An isoleucine at the very end of the chain marks one edge of a mostly helical site on the target, a bacterial ArsR family transcriptional regulator. The binder is a nanobody, numbered sequentially along its chain rather than by an antibody scheme. All structures and outcomes here come from computation, not from an assay.

Target sequence: MAKTKISKLAKALADETRCKIFELIAKSKEISCKEITERIGLRQPTISHHLKILTESGLVNVRREGQFHYFSINKKTLAEFSNYLAQFQKAI

Starting nanobody: QLQLVESGGGLVQAGGSMRLSCAASRNIAEFMAGWHRQAPGKQRELVAKILLQWPNYADSVKGRFTISRDNTKNTVYLQMNSLKVEDTAVYYCAAFSIITPTTYWGQGTQVTVSS

This is the structural model for those sequences.
């Protein structure tokens, strides 16, 4: 995994709110922006901002169905990032 | 390349609370951050660490201490509640880059818990 990709993934998960959104997506097979907004309780522009960061990092996939957007975990990217981080379990 | 400066230490009564801060000289979003402590005559020990937004704690502080981070301020915090005399130590901030594996240390801040 390239270091620039690792840095982007780390930054995507370094925000508390964005981590809550990520975890919600991870608990769902697929989830809409509307349902994320309702469950997190923030304004939709804020949710959309976080979803853009997550999708651009490659952690989250988006599927478009007409005007609706559905989000799911990129299982391959998550597994690769988890494997990378595991080597640092005993650091600090 | 990375400077860490601890603050917030001092004297506190047993049962009291104190919040330590660790200011980083640049963005640390891609770092694992942590707090270590060293009491006189003892080895330095890990107190708490946080990888991204996921914390881990030494058993001796679970339920009493909380590590958190605010990457917009490049700062890591240690909230210490229900303090005990045994918590008396110099507390050190550490940061480990997961990109360029290197550990950086602060100079430490003294926490003294009196009975």
């Amino acid at each position: 995994m390239a270091k620039t990709k690792i840095s982007k993934l780390a930054k995507a998960l370094a925000d508390e709110t964005r981590c809550k959104i990520f975890e919600l997506i991870a608990k769902s097979k697929e989830i809409s922006c509307k349902e994320i907004t309702e469950r997190i309780g923030l304004r939709q522009p804020t949710i959309s901002h976080h979803l853009k960061i997550l999708t651009e990092s490659g952690l989250v996939n988006v599927r478009r169905e007409g005007q609706f957007h559905y989000f799911s975990i990129n299982k391959k990217t998550l597994a690769e990032f988890s494997n990378y981080l595991a080597q640092f379990q005993k650091a600090i | 390349q990375l400077q860490l400066v601890e603050s917030g230490g001092g004297l506190v009564q047993a049962g009291g609370s104190m919040r330590l801060s660790c200011a980083a000289s640049r963005n640390i979003a891609e770092f694992m951050a942590g707090w270590h402590r060293q009491a006189p005559g003892k080895q330095r020990e890990l107190v708490a660490k946080i990888l991204l937004q996921w914390p881990n704690y030494a058993d001796s502080v679970k339920g009493r201490f909380t590590i958190s981070r605010d990457n917009t301020k490049n700062t890591v915090y240690l909230q210490m509640n229900s303090l005990k005399v045994e918590d008396t130590a110099v507390y050190y901030c550490a940061a480990f880059s997961i990109i360029t594996p290197t550990t950086y240390w602060g100079q430490g801040t003294q926490v003294t818990v009196s009975s």

## Trial 1

Problem: How does E30A + W54V, in CDR1 and CDR2, compare with the starting nanobody?

Solution: The calculation disfavors it. E30 hydrogen-bonds to target S7 and lies against K11, whereas alanine only grazes target A10. W54 meets target L13 and C19 and hydrogen-bonds to E23, while valine finds no lasting partner. Either loss could be responsible.

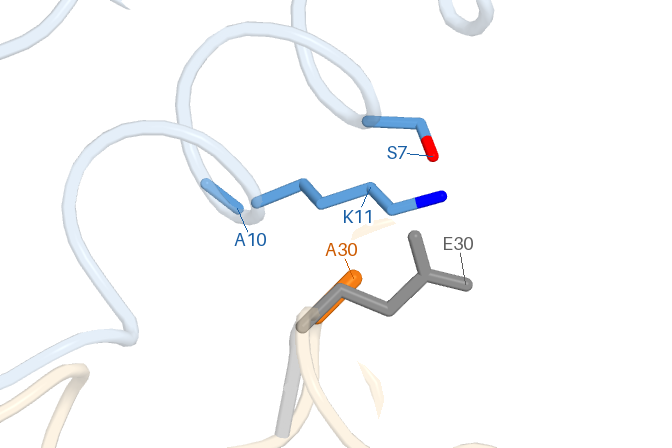
E30A, with the old side chain gray, the new one orange, and target S7, A10 and K11 blue. In every panel, a dashed line is a polar contact in that particular model; the text goes by what most predictions agree on, which may be fewer bonds.

## Trial 2

Problem: What does Q53Y + I98L, in CDR2 and CDR3, do to the starting nanobody?

Solution: Binding becomes more likely, by the model, and both mutations carry forward. Tyrosine gives up glutamine's hydrogen bond to the target A14 backbone but still covers A14, D15, E16 and C19. Leucine keeps the backbone hydrogen bond to target Y84 and shifts its packing from F88 to L85. Neither mutation can be credited alone.

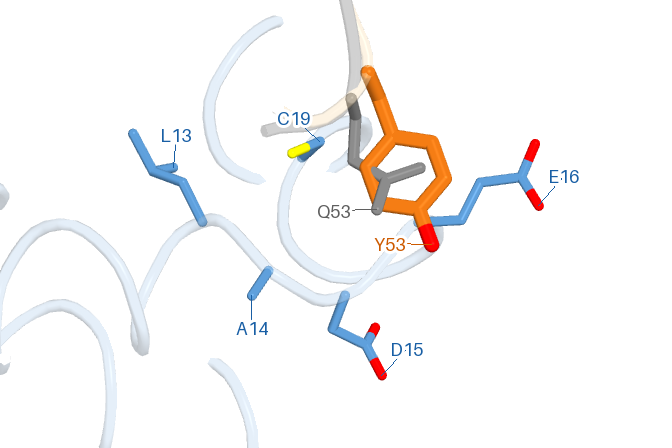
Q53Y beside target A14, D15, E16 and C19.

## Trial 3

Problem: What follows when F96Y adds a hydroxyl in CDR3?

Solution: It is strongly disfavored by the calculation. F96 rests against target F88 and A91, a nonpolar patch that may suit a hydroxyl poorly. The variant cannot be placed reliably, so its contacts are unknown.

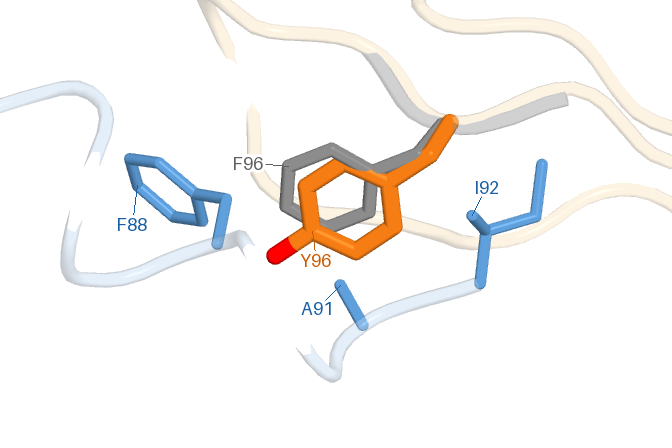
F96Y with target F88, A91 and I92.

## Trial 4

Problem: How does E30T fare in CDR1?

Solution: The calculation strongly favors it, and it joins the best design so far. Glutamate at this stage touches only target K11, while threonine meets both A10 and K11. A short side chain bearing a methyl group probably fits this helix face better.

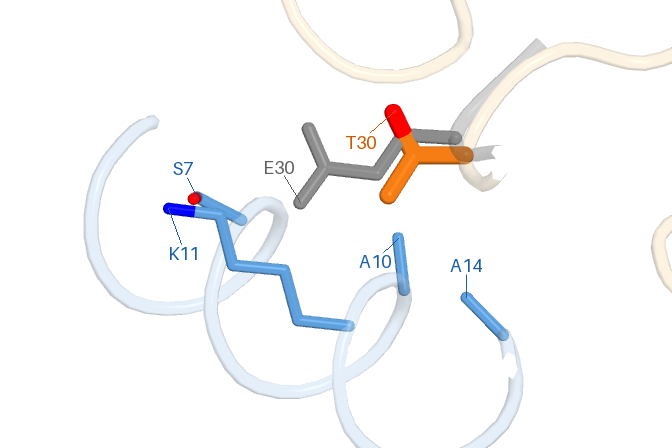
E30T near target A10 and K11.

## Trial 5

Problem: What is the effect of L52M in CDR2?

Solution: Binding is about as likely, by the model, so leucine stays. Methionine keeps target L13 and exchanges A14 for A10, apparently an even trade between similar nonpolar side chains.

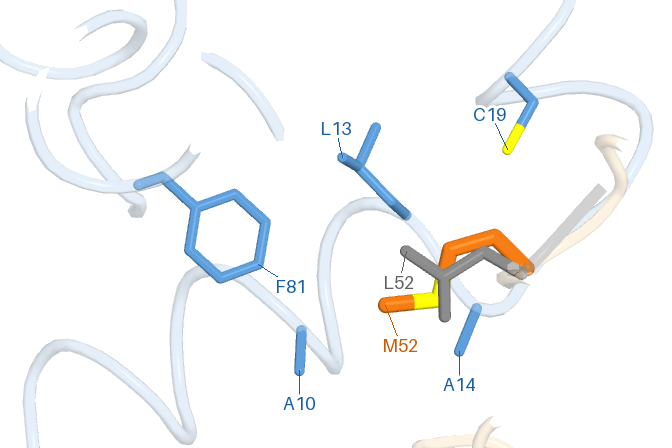
L52M among target A10, L13 and A14.

## Trial 6

Problem: What happens when L52F puts a ring at that position?

Solution: It is favored by the calculation and carried forward. Like methionine, phenylalanine keeps target L13 and trades A14 for A10, but it also reaches F81. Fuller packing between the target's helices plausibly explains the gain.

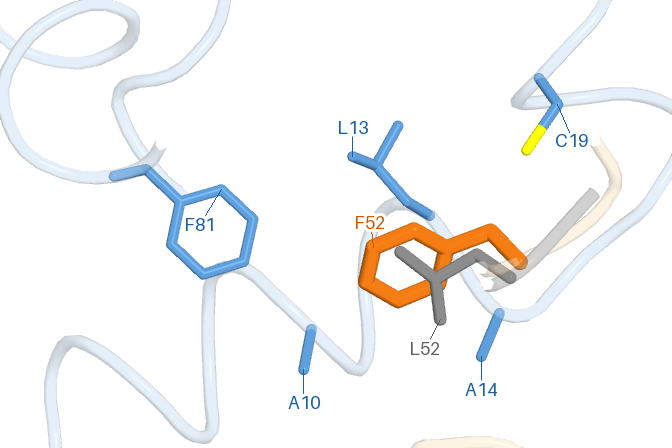
L52F among target A10, L13 and F81.

## Trial 7

Problem: How does the CDR1 pair T30I + G34D compare with the best design so far?

Solution: By the model, it is far less likely to bind. Isoleucine retains target A10 and K11. Aspartate presses on target I92, which glycine only brushes. Binder H36 loses its contact with that residue, and binder K49 and T103 lose hydrogen bonds to the target backbone at Q89 and A91. A charge beside a nonpolar residue is the likelier cause, though it is not tested alone.

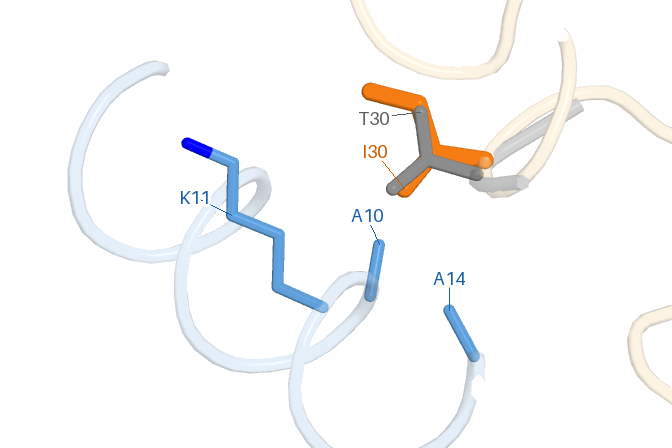
T30I beside target A10, K11 and A14.

## Trial 8

Problem: What comes of Y53W + L98K?

Solution: The calculation strongly disfavors the pair. Y53 lies over target D15, E16 and C19, and binder L98 against target L85. The larger ring or the new charge may fit badly, but without a trustworthy model of this complex, contacts cannot say which.

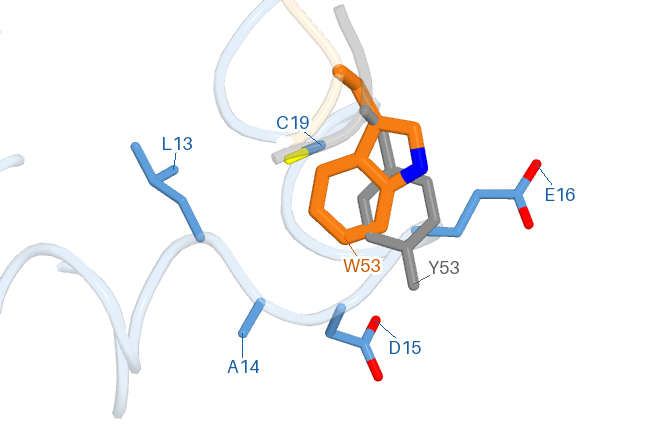
Y53W with target D15, E16 and C19.

## Trial 9

Problem: How does CDR2 respond to Y53R + W54F?

Solution: The variant is less likely to bind, by the model. Arginine leaves target D15 and E16 for a salt bridge with E23, but approaches the target's positive K20. Phenylalanine loses tryptophan's hold on target L13 and F22 and its hydrogen bond to E23. Repulsion and lost packing may outweigh the salt bridge.

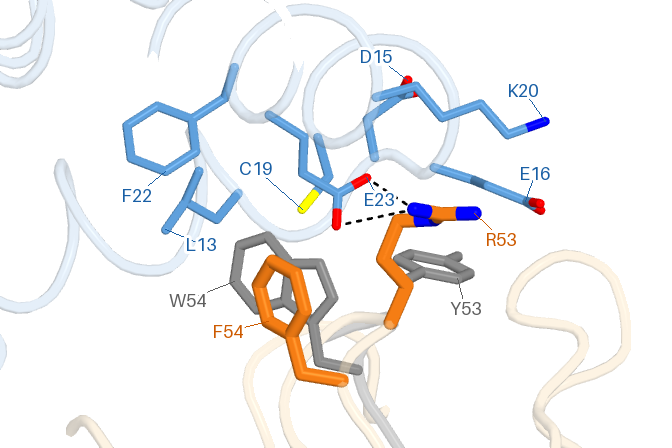
Y53R + W54F near target C19, K20, F22 and E23.

## Trial 10

Problem: What results from enlarging two side chains with T30Y + F52W?

Solution: This combination is disfavored by the calculation. Tyrosine keeps target A10 and K11. Tryptophan retains phenylalanine's partners and adds target A14, L85 and a hydrogen bond to the A10 backbone. The contacts do not explain the decline.

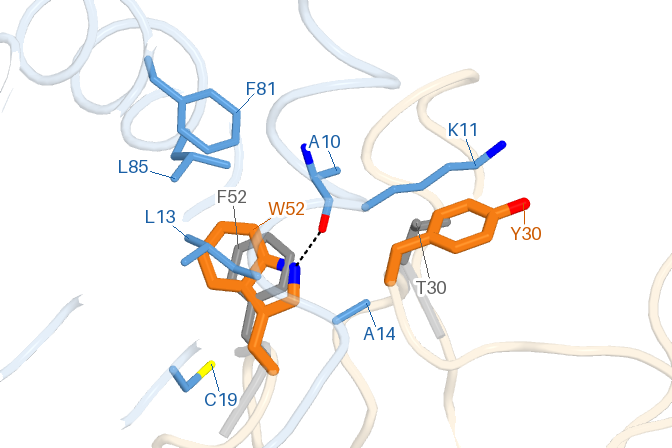
T30Y + F52W with target A10, K11, L13, F81 and L85.

## Trial 11

Problem: How does Y53K + W54K fare near the target's acidic residues?

Solution: Binding is much less likely, by the model. K53 keeps target E16 and C19 but loses D15, and binder K54 holds none of tryptophan's partners. Opposite charge seems a poor substitute for broad aromatic surfaces here.

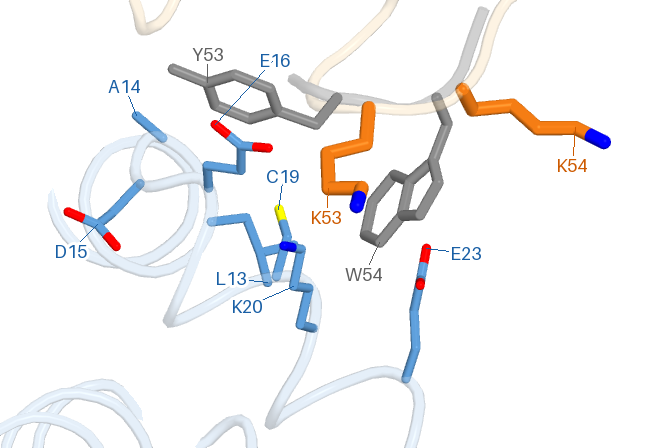
Y53K + W54K near target D15, E16, C19 and E23.

## Trial 12

Problem: What does F96L do in CDR3?

Solution: The calculation has no clear preference, and F96 stays. Leucine keeps target F88 and A91 and adds I92, with contacts both gained and lost nearby. The position appears to need nonpolar bulk more than a ring.

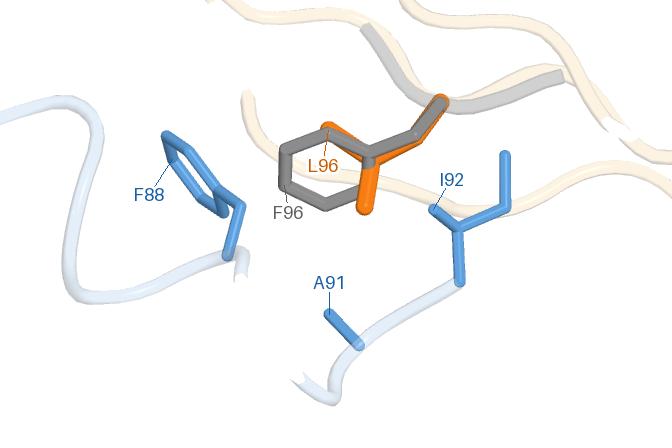
F96L beside target F88, A91 and I92.

## Trial 13

Problem: How does T30N, a swap between small polar residues, turn out?

Solution: It is disfavored by the calculation. Asparagine touches target A10 but loses K11, suggesting that threonine's branched shape matters as well as its small size.

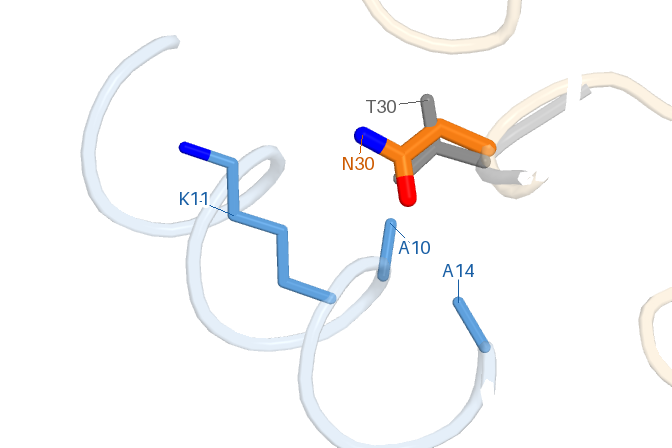
T30N with target A10, K11 and A14.

## Trial 14

Problem: Where does Y53K + L98Y stand against the best design so far?

Solution: The model makes it less likely to bind. Lysine forms a salt bridge with target E23 but leaves D15 and E16. Y98 preserves the backbone hydrogen bond and adds packing with target Y84 and F88. Losing the ring at binder position 53 may be the cost, although the two effects cannot be separated.

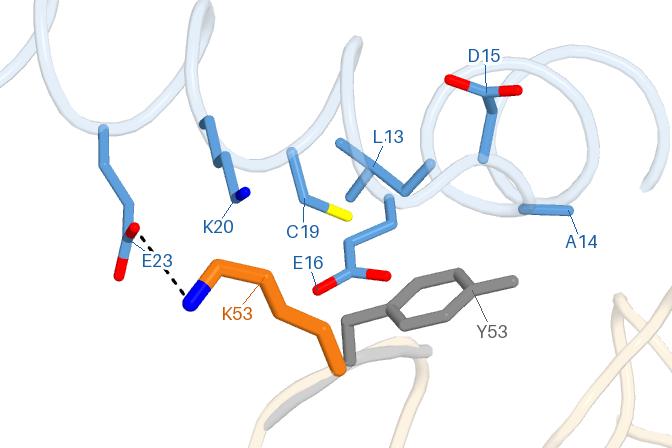
Y53K near target D15, E16, C19 and E23.

## Trial 15

Problem: What does F96Y do now that the binder carries T30 and F52?

Solution: The calculation disfavors it again, though less severely. Tyrosine keeps target F88 and A91 and adds I92, so lost packing is no explanation. The hydroxyl may be costly to bury among nonpolar groups.

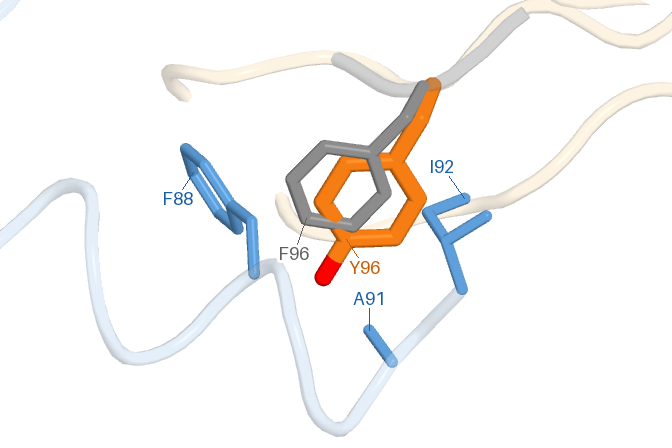
F96Y among target F88, A91 and I92.

## Trial 16

Problem: What is the effect of M32E + A94I, in CDR1 and CDR3?

Solution: By the model, binding is about equally likely, and neither mutation is kept. Both positions touch target I92 before and after, and binder L46 and K49 now join them. The extra packing might offset the added charge, or both changes may matter little.

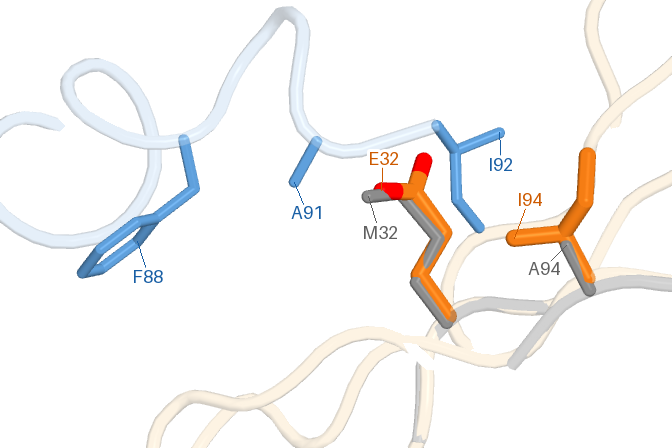
M32E + A94I with target F88, A91 and I92.

## Trial 17

Problem: How does T100Y fare in CDR3?

Solution: It is neither favored nor disfavored by the calculation, so T100 remains. Tyrosine leans on target K3, which threonine scarcely reaches. Contact at this edge of the site seems to add little.

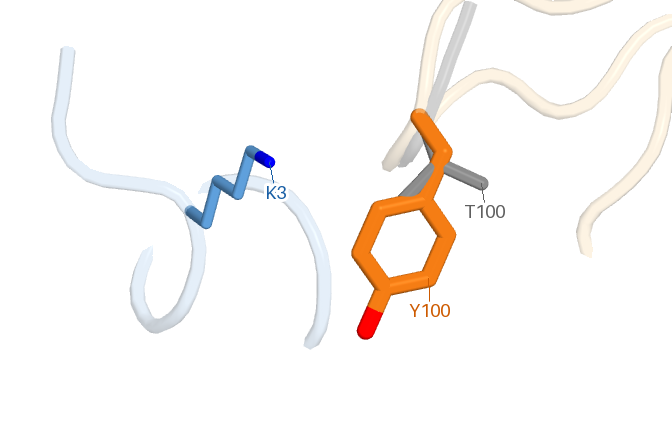
T100Y beside target K3.

## Trial 18

Problem: What follows from F52N in CDR2?

Solution: The variant is far less likely to bind, by the model. Asparagine still touches target L13 and hydrogen-bonds to its backbone, but loses A10 and F81. The polar bond probably cannot repay the lost hydrophobic packing.

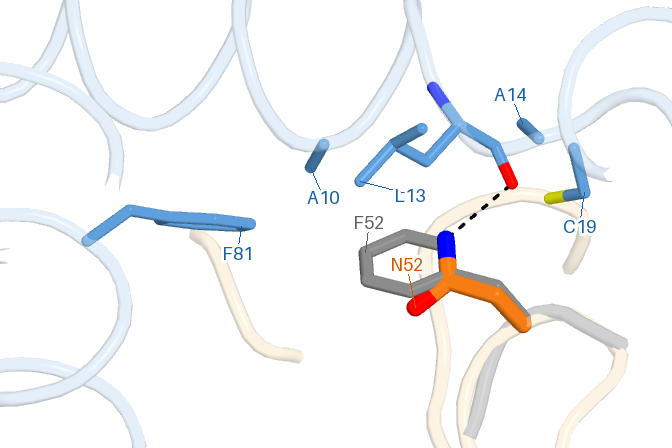
F52N among target A10, L13 and F81.

## What the target wants

The best design overall comes from trial 6 and carries E30T + L52F + Q53Y + I98L. The calculation strongly favors it over the start.

Final nanobody: QLQLVESGGGLVQAGGSMRLSCAASRNIATFMAGWHRQAPGKQRELVAKILFYWPNYADSVKGRFTISRDNTKNTVYLQMNSLKVEDTAVYYCAAFSLITPTTYWGQGTQVTVSS

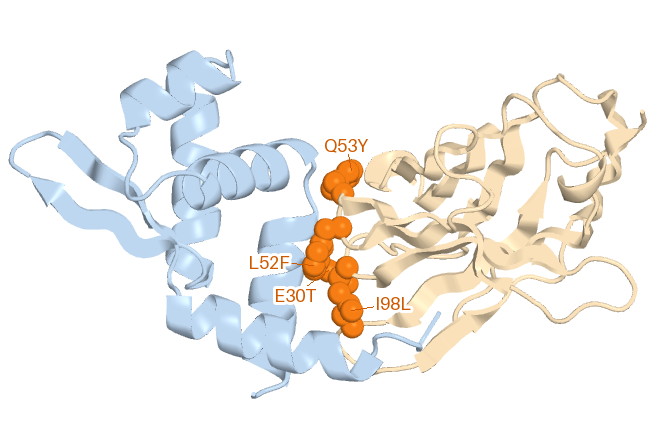
The whole final complex, with the target pale blue, the binder pale orange and the side chains that differ from the start as orange spheres.

The predictions favor threonine at binder position 30, against target A10 and K11, and phenylalanine at 52, spanning target A10, L13 and F81. Single mutations support both choices. Paired mutations suggest keeping binder Y53 over target D15, E16 and C19, and binder W54 against target L13, C19 and F22, with its hydrogen bond to E23.

Toward the target's C-terminus, they favor nonpolar side chains: phenylalanine or leucine at binder position 96, facing target F88 and A91, and, less certainly, leucine at 98, which meets target L85 while its backbone bonds to Y84.

The predictions argue against asparagine at binder positions 30 or 52 and tyrosine at 96. More tentatively, they discourage aspartate at 34 and positive charges in place of the rings at 53 and 54. An added hydrogen bond or salt bridge does not appear to compensate for lost packing on this surface.